A tryptophan on a loop is the landmark of this site on the target, a DUF2147 domain-containing protein from Aquiflexum. An 80-residue minibinder meets the site with its second and third helices and its C-terminal tail. Every structure and binding outcome described here is computed, not measured.

Target sequence: MKTLTMISIFLLSSISLKAQESILGHWNTGQENTVIEIKETDGKMEGRIISSDHPKAPLGKLILKELRREENLLKGKLYSPKFDKWFDASFSQQSNDCEVTIKVGWVERKVNWTKLQ

Starting binder: ENHDFGHMSDEEFRRFYRRQIRRVREEYREYLRGLYEDTMRRIRARRAEGDSEENRRQIRELKEAAGILYHIYADGNIFQ

Here is the predicted structure of the unmutated complex.
């Protein structure tokens, strides 16, 4: 009885929780200090520009949509106001860095976003 | 200045790339020249399949993607 109880407690204490890493929050894109807020609204994760050093940045514009977990990546659509076009994108977060892979035609372009504290 | 790359003629597209490659930082020139050659190879392949609306659309998309990629490498900004 006591030996099984000790093993069960030990096994439960060894379970790793992934609750701390979340794509939600504020991300600096590194481009003109443009900051994107990713938040969940009505069960959907979406991203919007909330600040930028660029004077013509479209604040409040939806630029991330259809975010979904697919295998080991978060995938979705990323809007470029400059080109007025949506691109397929994937997001690989590690701590406060996110590698964003943007598909342009047959080519993938990688950029890094940094989470603001 | 003209961001409607997909509707450029092949000649207009070629002149655009030859001019713009000279204006980017040196570390990107070889990559962008390779991207241009790959783009033209893909365009020629579509034209060799015949003149159809689908092939014309795919050629426009190839030119548009190549133009966008140039600006991403030259300017580094997609949020303007």
């Amino acid at each position: 009885m006591k030996t099984l109880t000790m093993i069960s407690i030990f096994l439960l204490s060894s379970i790793s929780l992934k609750a701390q890493e979340s794509i939600l929050g504020h991300w600096n894109t590194g481009q003109e200090n443009t900051v994107i807020e990713i938040k969940e609204t009505d069960g959907k994760m979406e991203g919007r520009i909330i600040s930028s050093d660029h004077p013509k940045a479209p604040l409040g514009k939806l630029i991330l949509k259809e975010l979904r977990r697919e295998e080991n990546l978060l995938k979705g659509k990323l809007y470029s106001p400059k080109f007025d076009k949506w691109f397929d994108a994937s997001f690989s977060q590690q701590s406060n860095d996110c590698e964003v892979t943007i598909k342009v035609g047959w080519v993938e372009r990688k950029v890094n976003w940094t989470k603001l504290q | 200045e003209n961001h409607d790359f997909g509707h450029m003629s092949d000649e207009e597209f070629r002149r655009f790339y030859r001019r713009q490659i000279r204006r980017v930082r040196e570390e990107y020139r070889e990559y962008l020249r390779g991207l241009y050659e790959d783009t033209m190879r893909r365009i020629r392949a579509r034209r060799a399949e015949g003149d159809s609306e689908e092939n014309r659309r795919q050629i426009r998309e190839l030119k548009e993607a190549a133009g966008i990629l140039y600006h991403i490498y030259a300017d580094g900004n997609i949020f303007q």

Each variant carries swaps in the binder and is compared with the best design so far, from which it is made.

Binder L69, in helix 3, rests against target V104 and V107. Could you tell me whether L69A improves affinity?

Prediction: No, computed affinity drops. Alanine keeps V107 but no longer reaches V104, which suggests that leucine's length is needed to cover both valines.

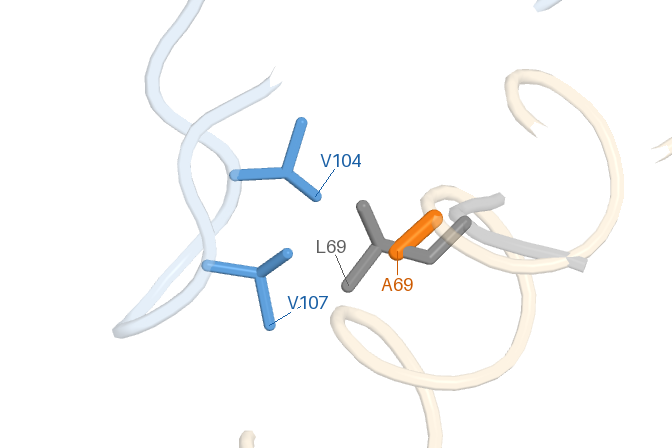
L69A beside target V104 and V107, with the old side chain gray, the new one orange and target residues blue. Dashes in these pictures mark polar contacts in a single prediction; a bond that most other predictions lack is treated as absent in the text.

In the binder's tail, N77 lies against target Q31, and I78 makes backbone hydrogen bonds to target Q31 and S80. Would a variant with N77S and I78F outcompete the starting design?

Prediction: Yes, plausibly it would, and both swaps are kept. S77 only grazes the target, while F78 retains the hydrogen bonds and settles among target L78, Y79, S80, F87 and I102. Filling this largely hydrophobic pocket is a likely benefit, although neither swap is tested alone.

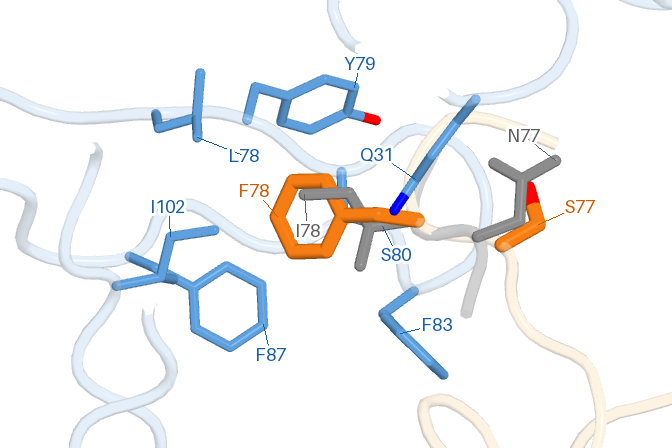
I78F and N77S with target Q31, L78, Y79, S80, F87 and I102.

Binder L35, in helix 2, touches target W106, and I68, in helix 3, sits among target F83, K85, F87 and V104. Would L35Y with I68Y make a stronger or a weaker candidate?

Prediction: Much weaker, it seems. The binder can no longer be placed reliably on the target, so there are no new contacts to read. One or both sites may lack room for a bulky ring with a polar tip.

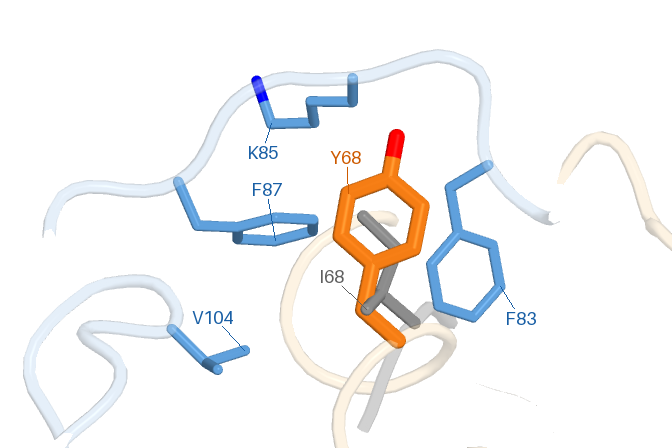
I68Y with target F83, K85, F87 and V104.

Binder R42, in helix 2, lies against target W106, while E64, in helix 3, brushes target K85. Would R42Q with E64Q be expected to raise or lower binding?

Prediction: Lower it, most likely. Q42 hardly reaches W106, and Q64 has no lasting contact. Arginine suits an aromatic face and glutamate attracts lysine, so either lost charge could matter.

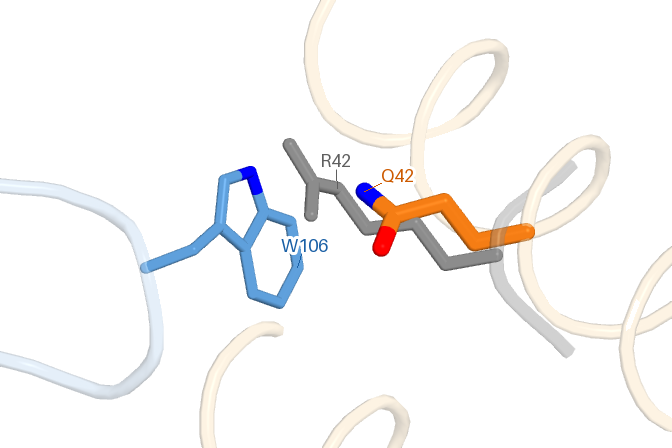
R42Q beside target W106.

Binder T39, in helix 2, touches target W106; A65, in helix 3, meets target V104; and the terminal Q80 meets target H54. If we introduce T39Y, A65Y and Q80S, should we expect improvement?

Prediction: No, expect a decline. All three keep their partners, and Y65 adds target K85 and G105. However, binder L35 leaves W106 and binder D75 loses its salt bridge to target K82, perhaps because the added bulk shifts the helices.

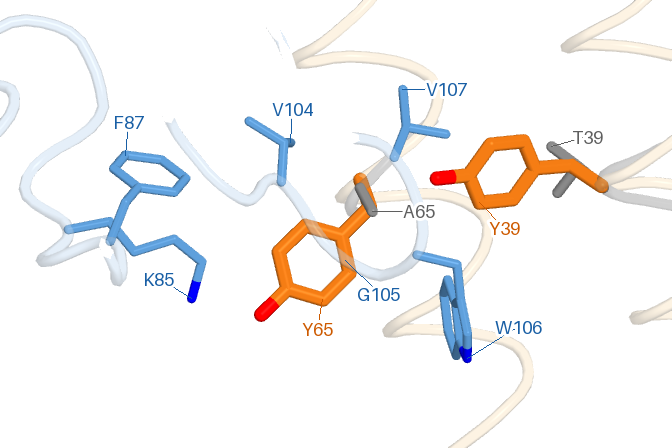
A65Y and T39Y with target K85, V104, G105 and W106.

Binder H3, in the N-terminal loop, has no stable partner, and L62, in helix 3, leans on target W106. Can you say whether H3F with L62Y improves affinity?

Prediction: Yes, modelled affinity improves, and both swaps carry forward. F3 makes no consistent contact here, while Y62 stays on W106. An aromatic ring may suit the tryptophan better than leucine does, but the credit cannot be divided between the swaps.

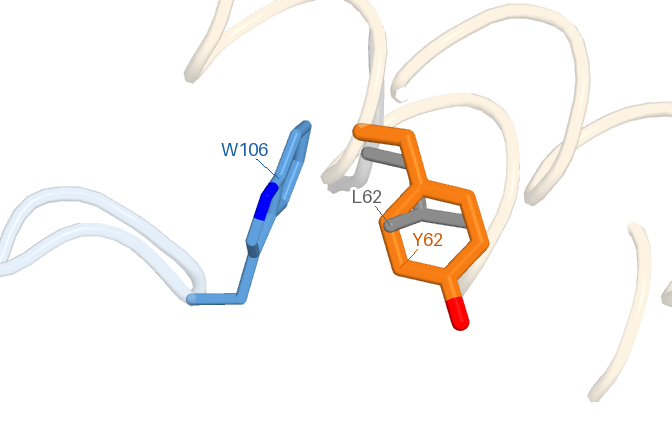
L62Y beside target W106.

Binder T39 is another neighbour of target W106. Would the T39V variant outcompete the best design so far?

Prediction: No, plausibly it would lose. Valine, which has a methyl in place of threonine's hydroxyl, still touches W106. Farther off, target K82 trades packing against binder D75 for binder S77. These contacts do not clearly explain the decline.

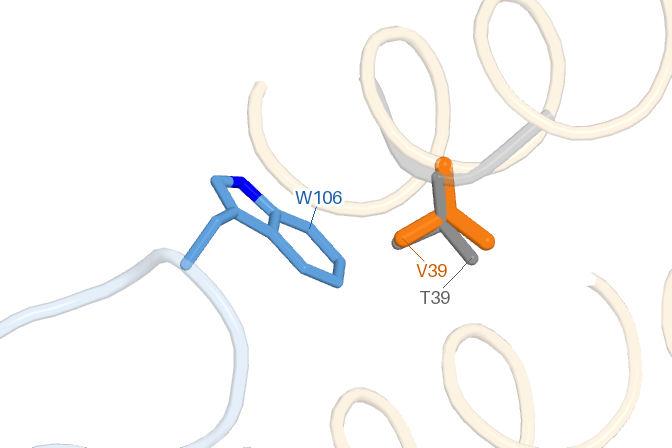
T39V beside target W106.

On binder helix 3, A65 touches target V104 and I72 touches target F83. Would A65E with I72E be a stronger or a weaker candidate?

Prediction: Weaker, it seems. E65 contacts target V104 and G105, while E72 gives up F83 for a hydrogen bond to target Q31. Placing charges beside a hydrophobic surface probably costs more than that bond returns.

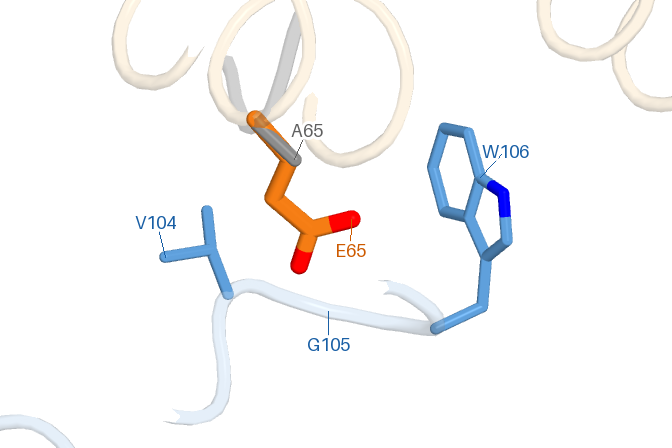
A65E with target V104, G105 and W106.

Binder S52, in a loop, and Y70, in helix 3, have no regular contact with the target, whereas Q80 lies against target E32 and H54. Would S52T, Y70F and Q80F together raise or lower binding?

Prediction: Raise it, most likely, and all three are kept. F80 spreads over target T34, I49, H54, A57 and P58 and makes a backbone hydrogen bond to target K82. Binder E64 also gains a salt bridge to target K85. The ring's cover of a largely nonpolar patch is the most visible explanation, though the other swaps may contribute.

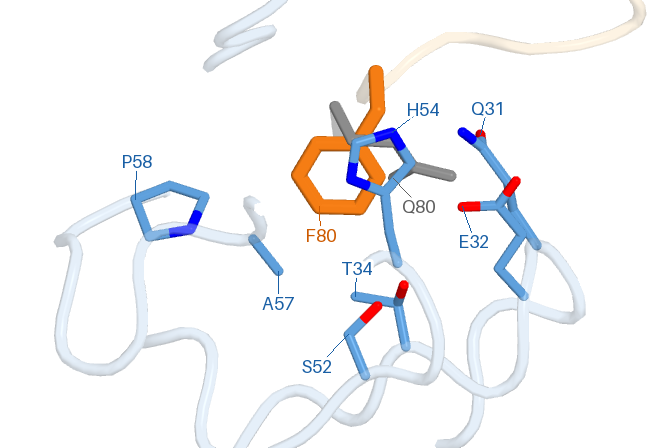
Q80F with target E32, T34, H54, A57 and P58.

Binder F3 now touches target F83, and D38, in helix 2, hydrogen-bonds to target W106. In the tail, F79 lies on target T29, Q31, L78 and P81. If we introduce F3I, D38A and F79L, should the binder improve?

Prediction: No, a decline is expected. I3 loses F83, and A38 touches W106 without the hydrogen bond. L79 keeps the backbone bonds and gains target T34, but lets go of target L78 and P81. Any of these losses could be responsible.

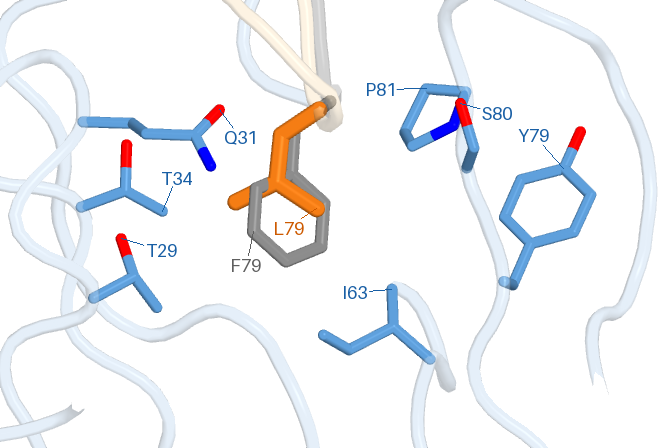
F79L with target T29, Q31, T34 and P81.

Binder Y62 rests on target W106. Could you tell me whether Y62R improves affinity?

Prediction: No, predicted affinity drops sharply. Arginine still reaches W106, but binder D38, T39 and R42 all lose their hold on it. Since both leucine and tyrosine allow those contacts, a positive charge here may disturb the cluster, possibly by repelling R42.

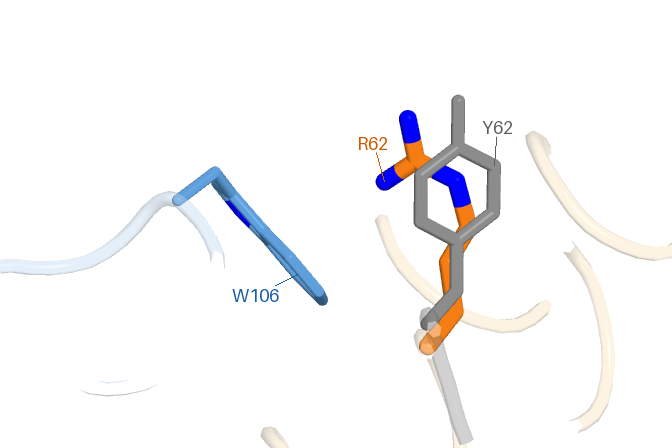
Y62R beside target W106.

Binder H71, in helix 3, touches target F83. Would the H71K variant outcompete the best design so far?

Prediction: Yes, plausibly, and the swap is kept. K71 lies along both K82 and F83 of the target. Binder Y73 gains target R109 and binder S77 gains a backbone hydrogen bond to K82, although binder F79 loses target Q31. Lysine's long, flexible stem may fit this loop better than a rigid ring, despite the like charge nearby.

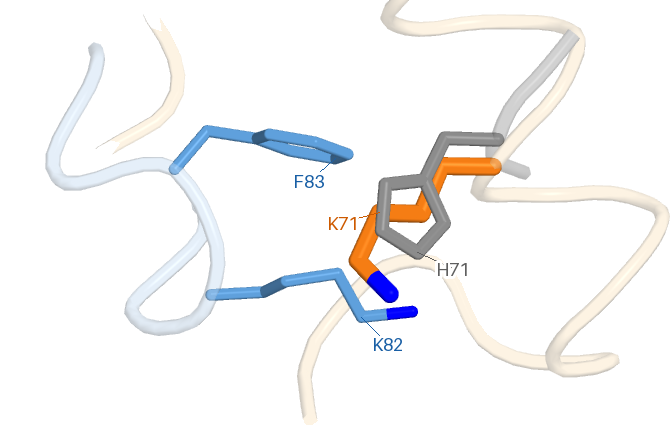
H71K with target K82 and F83.

Binder F3 now lies against target K82 and F83. Would F3L make a stronger or a weaker candidate?

Prediction: Neither; it seems equivalent, so F3 stays. Leucine only skims K82, suggesting that the contacts from this position add little.

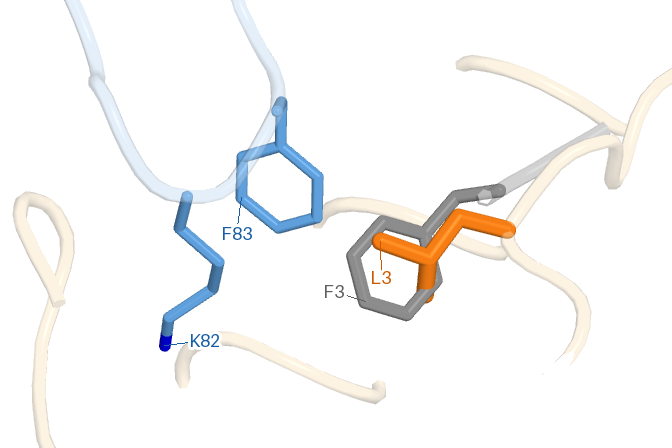
F3L with target K82 and F83.

Binder T39 still touches target W106, in a design that now includes F80 and K71. Would T39V raise or lower binding in this setting?

Prediction: Neither; it would likely leave binding unchanged, and T39 stays. Valine again keeps the W106 contact, this time with no shifts elsewhere. Its earlier cost apparently depends on the rest of the design.

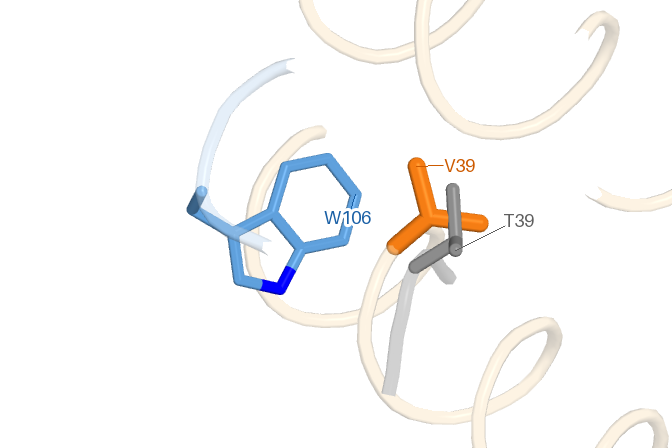
T39V beside target W106.

Binder F5, in the N-terminal loop, touches target F83, and L35 touches target W106. If we introduce F5L and L35A, should we expect improvement?

Prediction: No, expect a steep decline. L5 has no persistent contact, A35 scarcely reaches W106, and binder F80 loses target I49. The smaller side chains probably leave the two target rings less covered, though their separate effects are unknown.

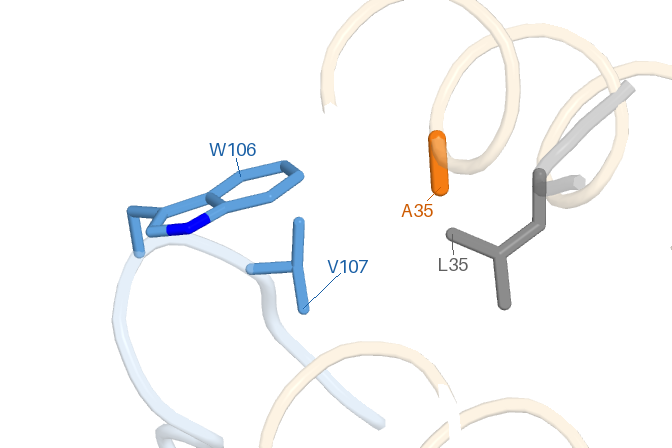
L35A with target W106 and V107.

On binder helix 3, A66 grazes target W106, and I68 nestles among target F83, K85, F87 and V104. Can you say whether A66G with I68F improves affinity?

Prediction: No, computed affinity falls. G66 has no stable contact and F68 keeps the same partners, but binder F3, F5 and L35 lose target K82, F83 and W106, respectively. The ring may push the binder outward, which would fit the earlier variant containing I68Y, or glycine may loosen the helix.

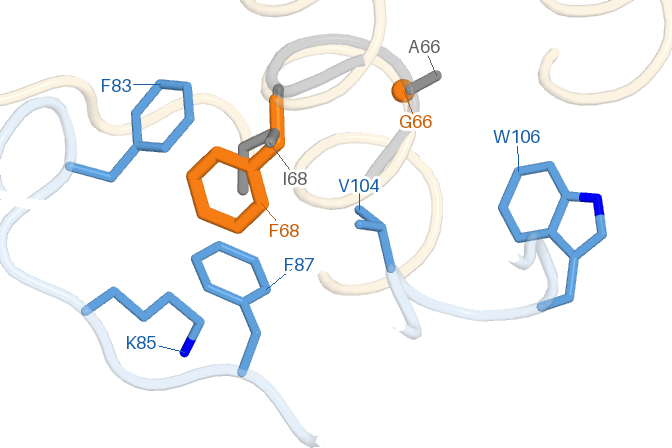
I68F and A66G with target F83, K85, F87, V104 and W106.

Binder L35 sits against target W106, and F78 fills the pocket around target L78, Y79, F87 and I102. Would a variant with L35M and F78Y outcompete the best design so far?

Prediction: No, plausibly it would lose by a wide margin. M35 leaves W106 and just brushes target V107. Y78 loses the pocket, keeping only a backbone hydrogen bond to target Q31. The pocket may have no place for a hydroxyl, although L35M could share the blame.

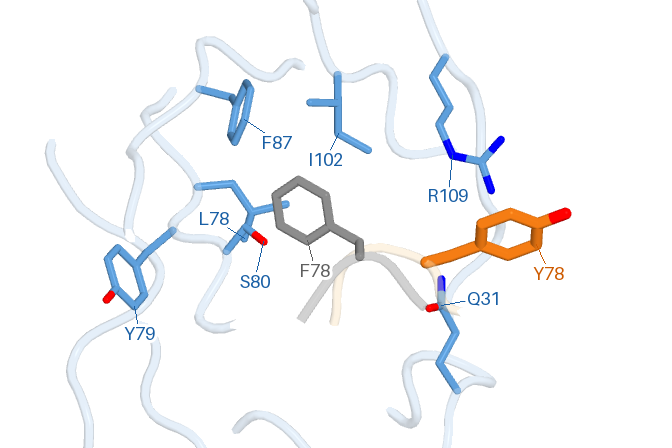
F78Y with target Q31, L78, Y79, S80, F87 and I102.

The best design overall is the H71K variant, which also carries H3F, S52T, L62Y, Y70F, N77S, I78F and Q80F. It is predicted to bind far better than the start, and its interface is modelled with confidence.

Final binder: ENFDFGHMSDEEFRRFYRRQIRRVREEYREYLRGLYEDTMRRIRARRAEGDTEENRRQIREYKEAAGILFKIYADGSFFF

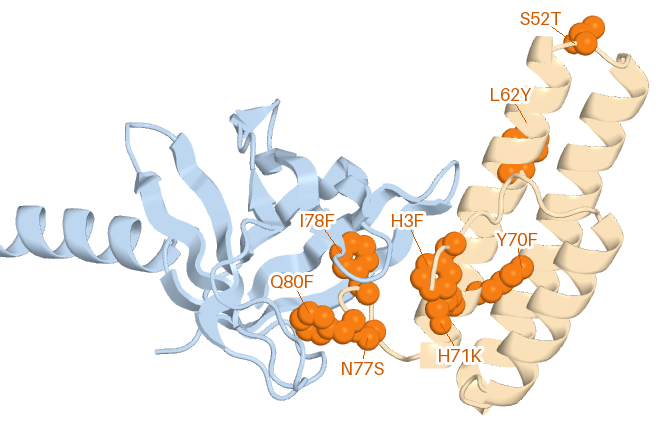
The final complex, with the target pale blue, the binder pale orange and side chains that differ from the start as orange spheres.

The predictions favor a binder that surrounds target W106, using leucine at 35, a hydrogen-bonding aspartate at 38, arginine at 42 and tyrosine at 62. Along helix 3, they favor a small A65 and aliphatic I68, L69 and I72 against the surface formed by target F83, F87, V104 and V107. Beside these, binder K71 lies along target K82 and F83, while binder E64 and D75 pair with target K85 and K82. In the tail, they favor phenylalanines at 78, 79 and 80, which cover nonpolar patches while backbone hydrogen bonds hold the chain in place. Binder position 3 accepts leucine as readily as phenylalanine, and 39 tolerates valine in one setting but not another.

The predictions argue most directly against arginine at binder position 62 and alanine at 69, each tested alone. With less certainty, because the swaps come in groups, they also discourage replacing L35, removing the charges at 38, 42 or 64, putting rings at 65 or 68, placing glutamate at 65 or 72, adding a hydroxyl to F78 and shrinking F79.